# Mutations in a minibinder against a HEPN domain-containing protein

The target is a HEPN domain-containing protein from the Bacillus cereus group.

Target sequence: MSAYIEIDLITRPYNHLWNDALHARDLARKTTDEWMSGTYVRWSIVTACMALESYSCDALSVNELGRGSYRNCIDAILQKKGFSPINWNSGIWKDVLDHRKIRNYYTHSNDLQEKLWPDMVEADKAIDCFRAAIKDLYRIAGKQYPDFLDRISGSNVK

Starting binder sequence: MSKTLEELAREIIEDGVPDPLKVNAQLMALSYQVDDPASKRVLHAGINYMVAAFFPGRDDDDPGAEERVAEAREAFDEAFDAYLEARAS

All structures and binding effects described here are computed predictions, not measurements.

## A25S + G57E

Binder Ala25, in helix 2, has no steady target contact, and loop residue Gly57 only grazes target Arg103. Predicted binding is greatly improved, and this candidate becomes the parent. Ser25 hydrogen-bonds to target His16 and Asp20, while Glu57 packs against target Asn104. Both mutations plausibly put underused positions to work with polar side chains suited to polar surroundings, but their contributions cannot be separated.

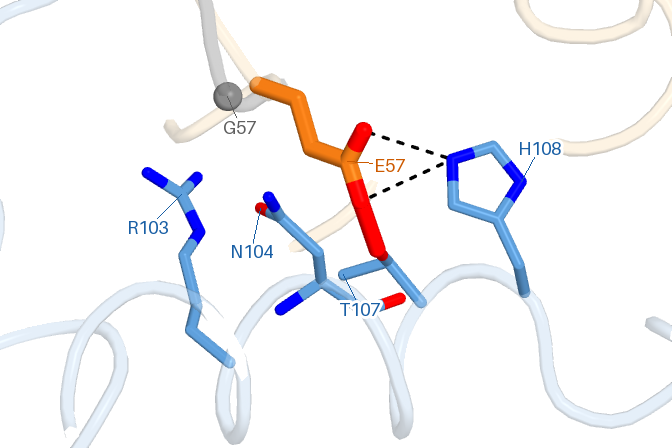
G57E near target Arg103, Asn104, Thr107 and His108, with the old side chain in gray, the new one in orange and target residues in blue. Throughout, dashed lines are the polar contacts of just the one model drawn; the text counts only contacts that most of the models share.

## H44D

In binder helix 3, His44 rests against target Trp35 and hydrogen-bonds to Thr39. The mutation is predicted to be deleterious, so the parent is retained. Asp44 hydrogen-bonds to both residues and touches target Met36, but binder Ile47 loses target Tyr40. The added hydrogen bonding may not repay the cost of placing a charge on a partly nonpolar surface.

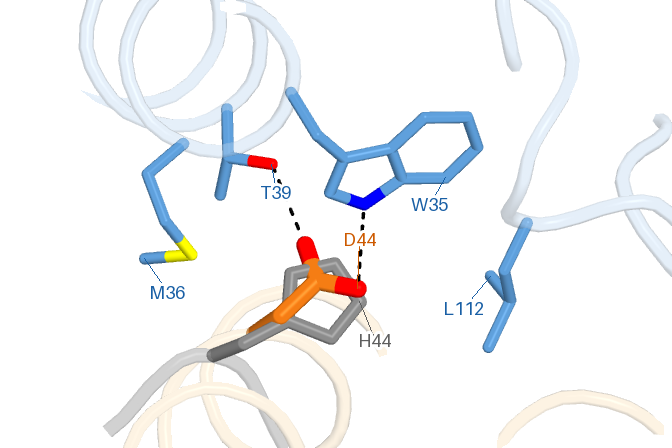
H44D beside target Trp35, Met36 and Thr39.

## P56L + R58Q

Both positions lie in the binder loop. Pro56 lightly touches target Arg103, whereas Arg58 forms a salt bridge with target Glu53, packs against Leu65 and Tyr70, and hydrogen-bonds to the backbone of Gly66 and Gly68. Predicted binding is sharply reduced, and no reliable complex emerges. Glutamine lacks arginine's charge and reach, a likely cause, although losing proline's rigidity may also matter.

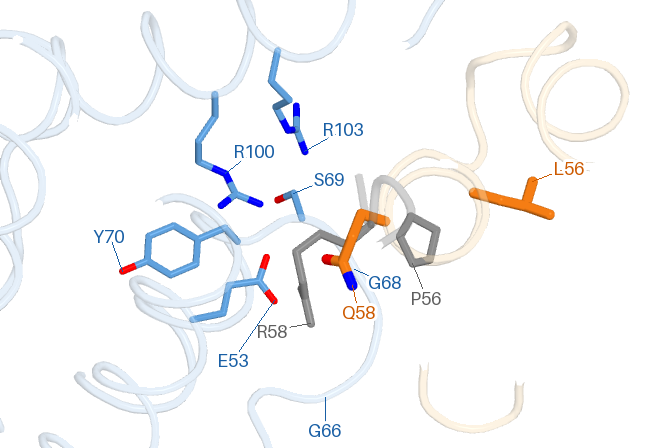
P56L + R58Q with target Glu53, Gly66, Gly68, Tyr70 and Arg103.

## N24Y

Asn24, in binder helix 2, packs against target Trp43 and hydrogen-bonds to it. Tyrosine here is predicted to be strongly deleterious. Tyr24 instead reaches target Thr47 and Met50, the binder shifts, and binder Leu27 loses Trp43. The ring is probably too large to fit with the helix in its original place.

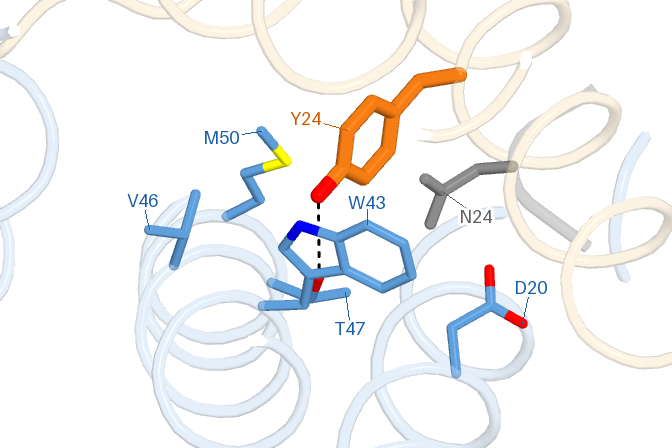
N24Y among target Trp43, Val46, Thr47 and Met50.

## L43V

Binder Leu43, in helix 3, makes only glancing contact with target Met36 and Tyr40. With valine, predicted binding is much reduced. Val43 has no steady target contact, and helix 2 loses interactions with target Asp20, Leu27 and Trp43. Valine is shorter and less favorable in helices, so it may give the binding face poorer support.

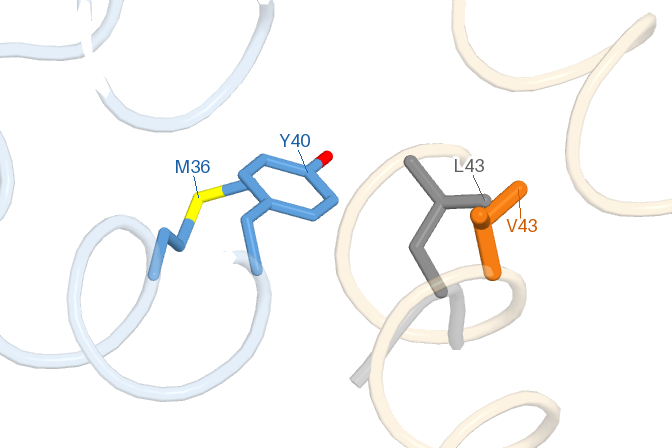
L43V beside target Met36 and Tyr40.

## D61F + R68M

Binder loop residue Asp61 has no steady target contact, and Arg68, in helix 4, brushes target Thr107 and His108. The pair is predicted to be deleterious. Met68 packs against both target residues, while Phe61 stays unengaged and binder Ser31 loses target Leu27 and Tyr40. Exposing an unpartnered aromatic ring may be costly, but neither mutation is isolated.

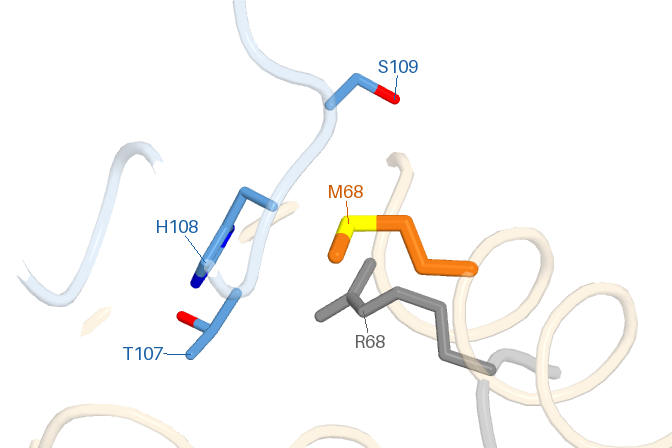
R68M near target Thr107, His108 and Ser109.

## M28K

From binder helix 2, Met28 packs against target Asp20, His23, Ala24 and Trp43. Predicted binding is severely reduced by lysine, and the candidate has no dependable docked structure. Despite the nearby aspartate, this site probably needs an uncharged side chain that can lie against alanine and tryptophan without a large penalty for shedding water.

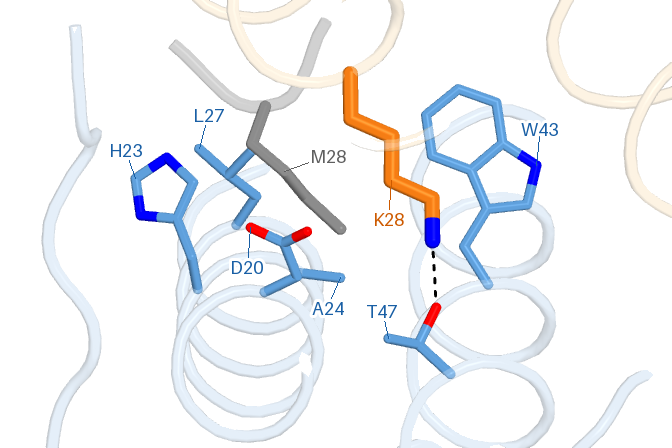
M28K among target Asp20, His23, Ala24 and Trp43.

## L27N

Binder Leu27, also in helix 2, leans on target Trp43. This mutation is predicted to be highly deleterious. Asn27 still touches Trp43, but the binder moves and its Ser25 loses the hydrogen bonds to target His16 and Asp20. A small polar amide is probably a poor substitute for leucine against the indole ring.

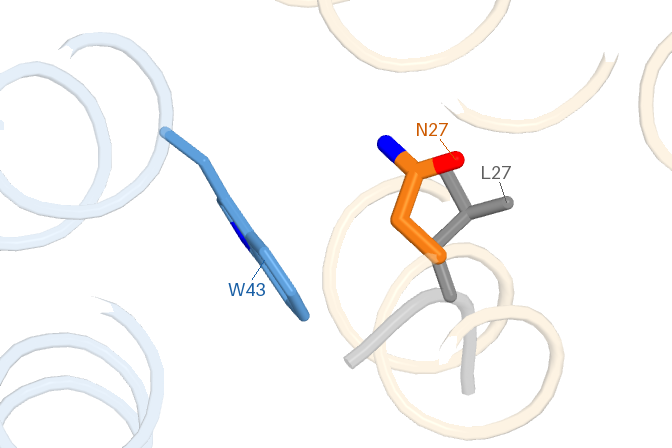
L27N beside target Trp43, with the old binder superposed on the new pose.

## M28H + E57W

Binder Met28 occupies the site between target Asp20, His23, Ala24 and Trp43, and loop residue Glu57 contacts target Asn104. The candidate shows greatly reduced predicted binding and cannot be placed confidently. Histidine may be too rigid and polar for methionine's site, while tryptophan replaces an acid with bulk near target Arg103. Either could be responsible.

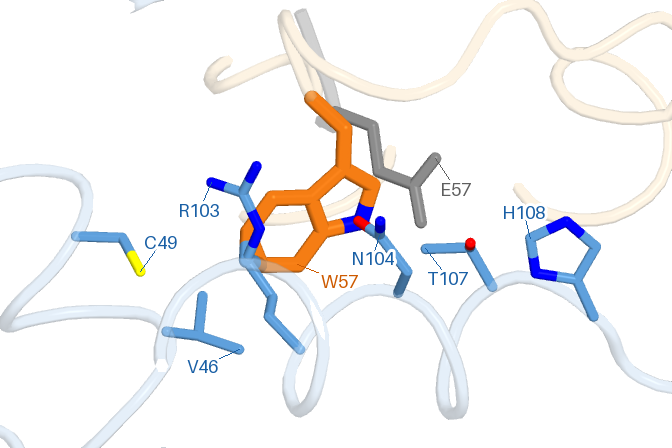
E57W near target Val46, Arg103, Asn104 and Thr107.

## K22R + D61E

Neither Lys22, in binder helix 2, nor Asp61, in the loop, contacts the target steadily. Together these charge-preserving mutations are predicted to be strongly deleterious. Arg22 and Glu61 also remain unengaged, and binder Glu57 gains contact with target Arg103. The contacts do not explain the result.

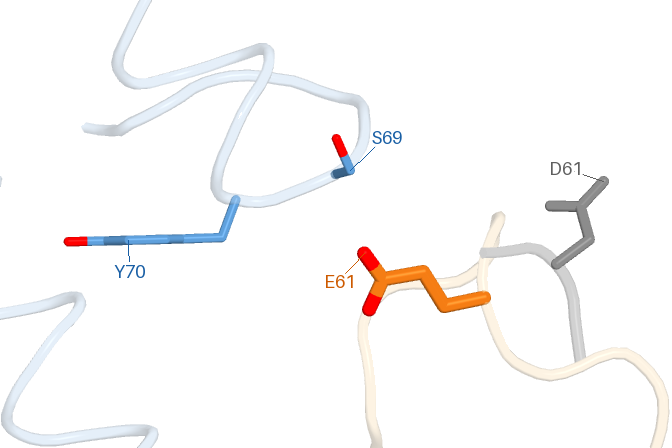
D61E near target Ser69 and Tyr70, with the old binder superposed on the new pose.

## S31H

Ser31, in binder helix 2, sits against target Leu27 and Tyr40. Histidine leaves predicted binding markedly reduced. His31 packs against target Tyr40 and Trp43, the binder is displaced, and its Asn24 and Leu27 both lose Trp43. This closely packed position seems to have little room for a ring.

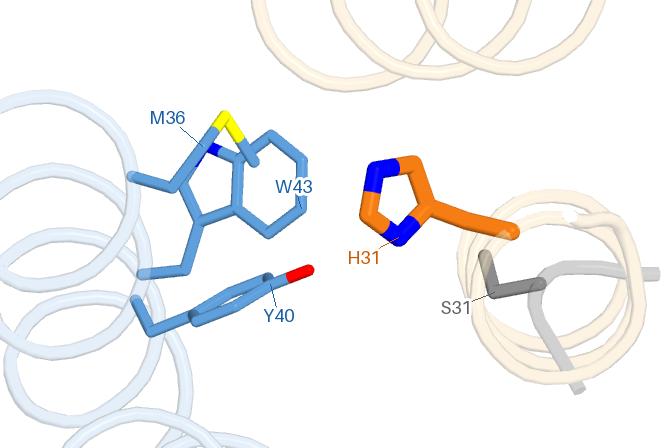
S31H with target Met36, Tyr40 and Trp43, the old binder being overlaid on the new pose.

## M28L + R68T

Binder Met28 spans target Asp20, His23, Ala24 and Trp43, while Arg68 skims target Thr107 and His108. Predicted binding is reduced by a wide margin. Leu28 loses His23 but keeps the other partners, Thr68 remains peripheral, and binder Glu57 approaches the like-charged target Glu53. Position 28 may need methionine's long, flexible shape as well as its hydrophobicity, though R68T could share the blame.

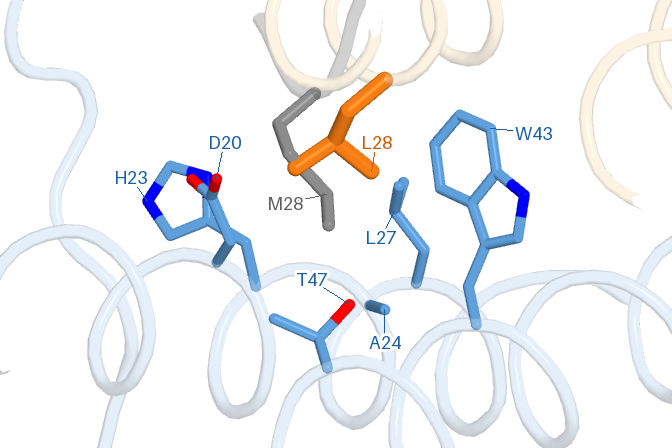
M28L among target Asp20, His23, Ala24 and Trp43.

## I47L

In binder helix 3, Ile47 packs against target Thr39, Tyr40 and Trp43. Its isomer leucine is predicted to be very deleterious. Leu47 retains only Trp43, and the salt bridge from binder Lys40 to target Asp33 disappears. Isoleucine's branching close to the backbone apparently fits this surface in a way that leucine cannot.

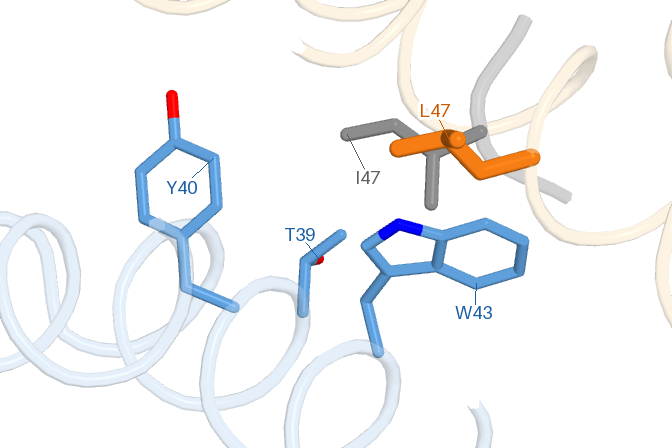
I47L against target Thr39, Tyr40 and Trp43.

## E57K + D59T

In the binder loop, Glu57 touches target Asn104, and Asp59 lies at the edge of target Gly68 and Ser69. Predicted binding is drastically reduced, with no trustworthy pose. The mutations remove negative charge and add positive charge near target Arg67, Arg100 and Arg103. An electrostatic mismatch is therefore plausible, although the individual effects are unresolved.

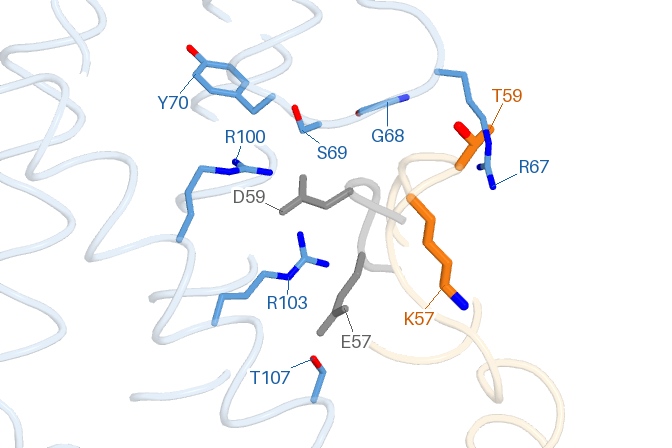
E57K + D59T near target Arg67, Arg100 and Arg103, with the variant superposed on the earlier design's pose.

## D59E

Binder Asp59 makes only marginal contact with target Gly68 and Ser69. Lengthening it to glutamate is predicted to be beneficial, and this candidate becomes the parent. Glu59 forms a salt bridge with target Arg67, probably because the extra methylene brings the charge within reach. Elsewhere, binder Ser25, Met28 and Ala29 gain contacts with target Tyr4, which may also contribute.

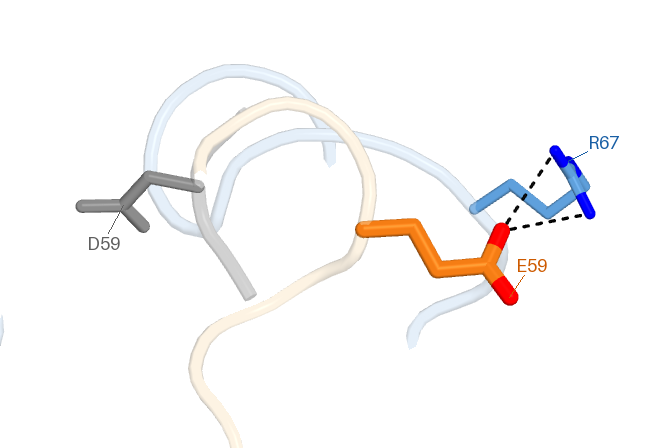
D59E beside target Arg67, with the old binder overlaid on the new pose.

## H44D in the Glu59 parent

Binder His44 still packs against target Trp35 and hydrogen-bonds to Thr39. In this background, aspartate leaves predicted binding greatly reduced. Asp44 hydrogen-bonds to both residues but no longer packs against Trp35, and helix 2 loses contacts with target Tyr4 and Trp43. Both tests suggest that a neutral ring suits this site better than a carboxylate.

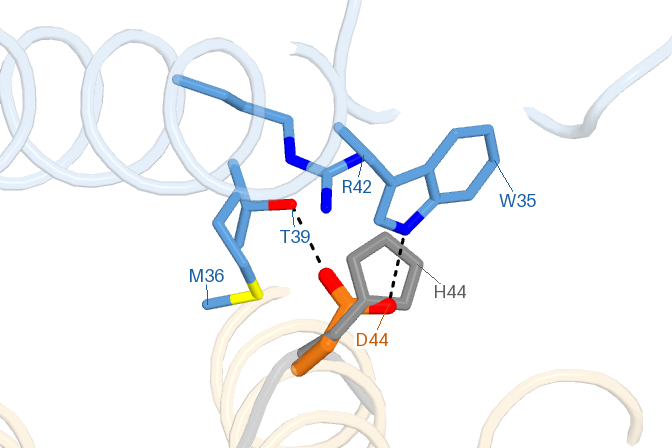
H44D with target Trp35, Met36, Thr39 and Arg42.

## Final design and what the predictions favor

The best design carries A25S + G57E + D59E. Its predicted binding is greatly improved over the start, and its interface is modelled with confidence.

Final binder sequence: MSKTLEELAREIIEDGVPDPLKVNSQLMALSYQVDDPASKRVLHAGINYMVAAFFPEREDDDPGAEERVAEAREAFDEAFDAYLEARAS

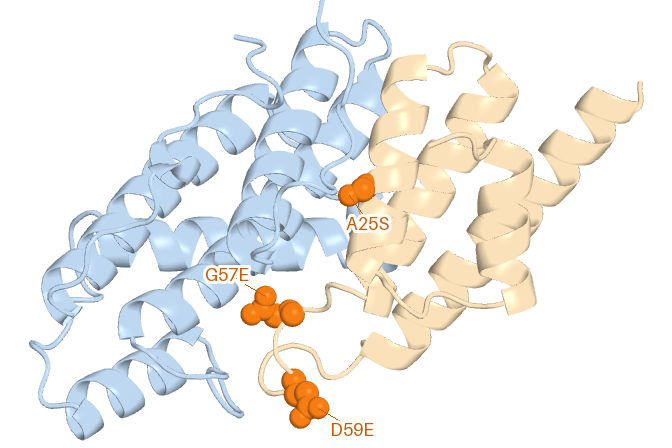
The final complex, with the target in pale blue, the binder in pale orange and side chains that differ from the start as orange spheres.

The predictions favor a closely fitted helical face around target Trp43. On the binder, this means nonpolar Leu27, flexible Met28, branched Ile47 and a compact hydrogen-bonding Asn24. Small Ser31 fits against target Tyr40, Ser25 hydrogen-bonds to target Tyr4 and His16, and His44 supplies a ring beside target Trp35. Binder Leu43 is worth keeping despite its sparse contacts.

In the binder loop, the predictions favor complementary charges with enough reach. Arg58 pairs with target Glu53 and hydrogen-bonds to the nearby target backbone, and Glu59 reaches target Arg67. In the final model, Glu57 forms salt bridges with target Arg100 and Arg103.

The predictions disfavor bulky rings at binder positions 24 and 31, asparagine at 27, lysine at 28 and aspartate at 44. Candidates that strip charge from positions 57 to 59 also fare poorly, although each carries another mutation. Even conservative changes such as I47L call for caution, because this target appears to select side-chain shape as well as chemistry.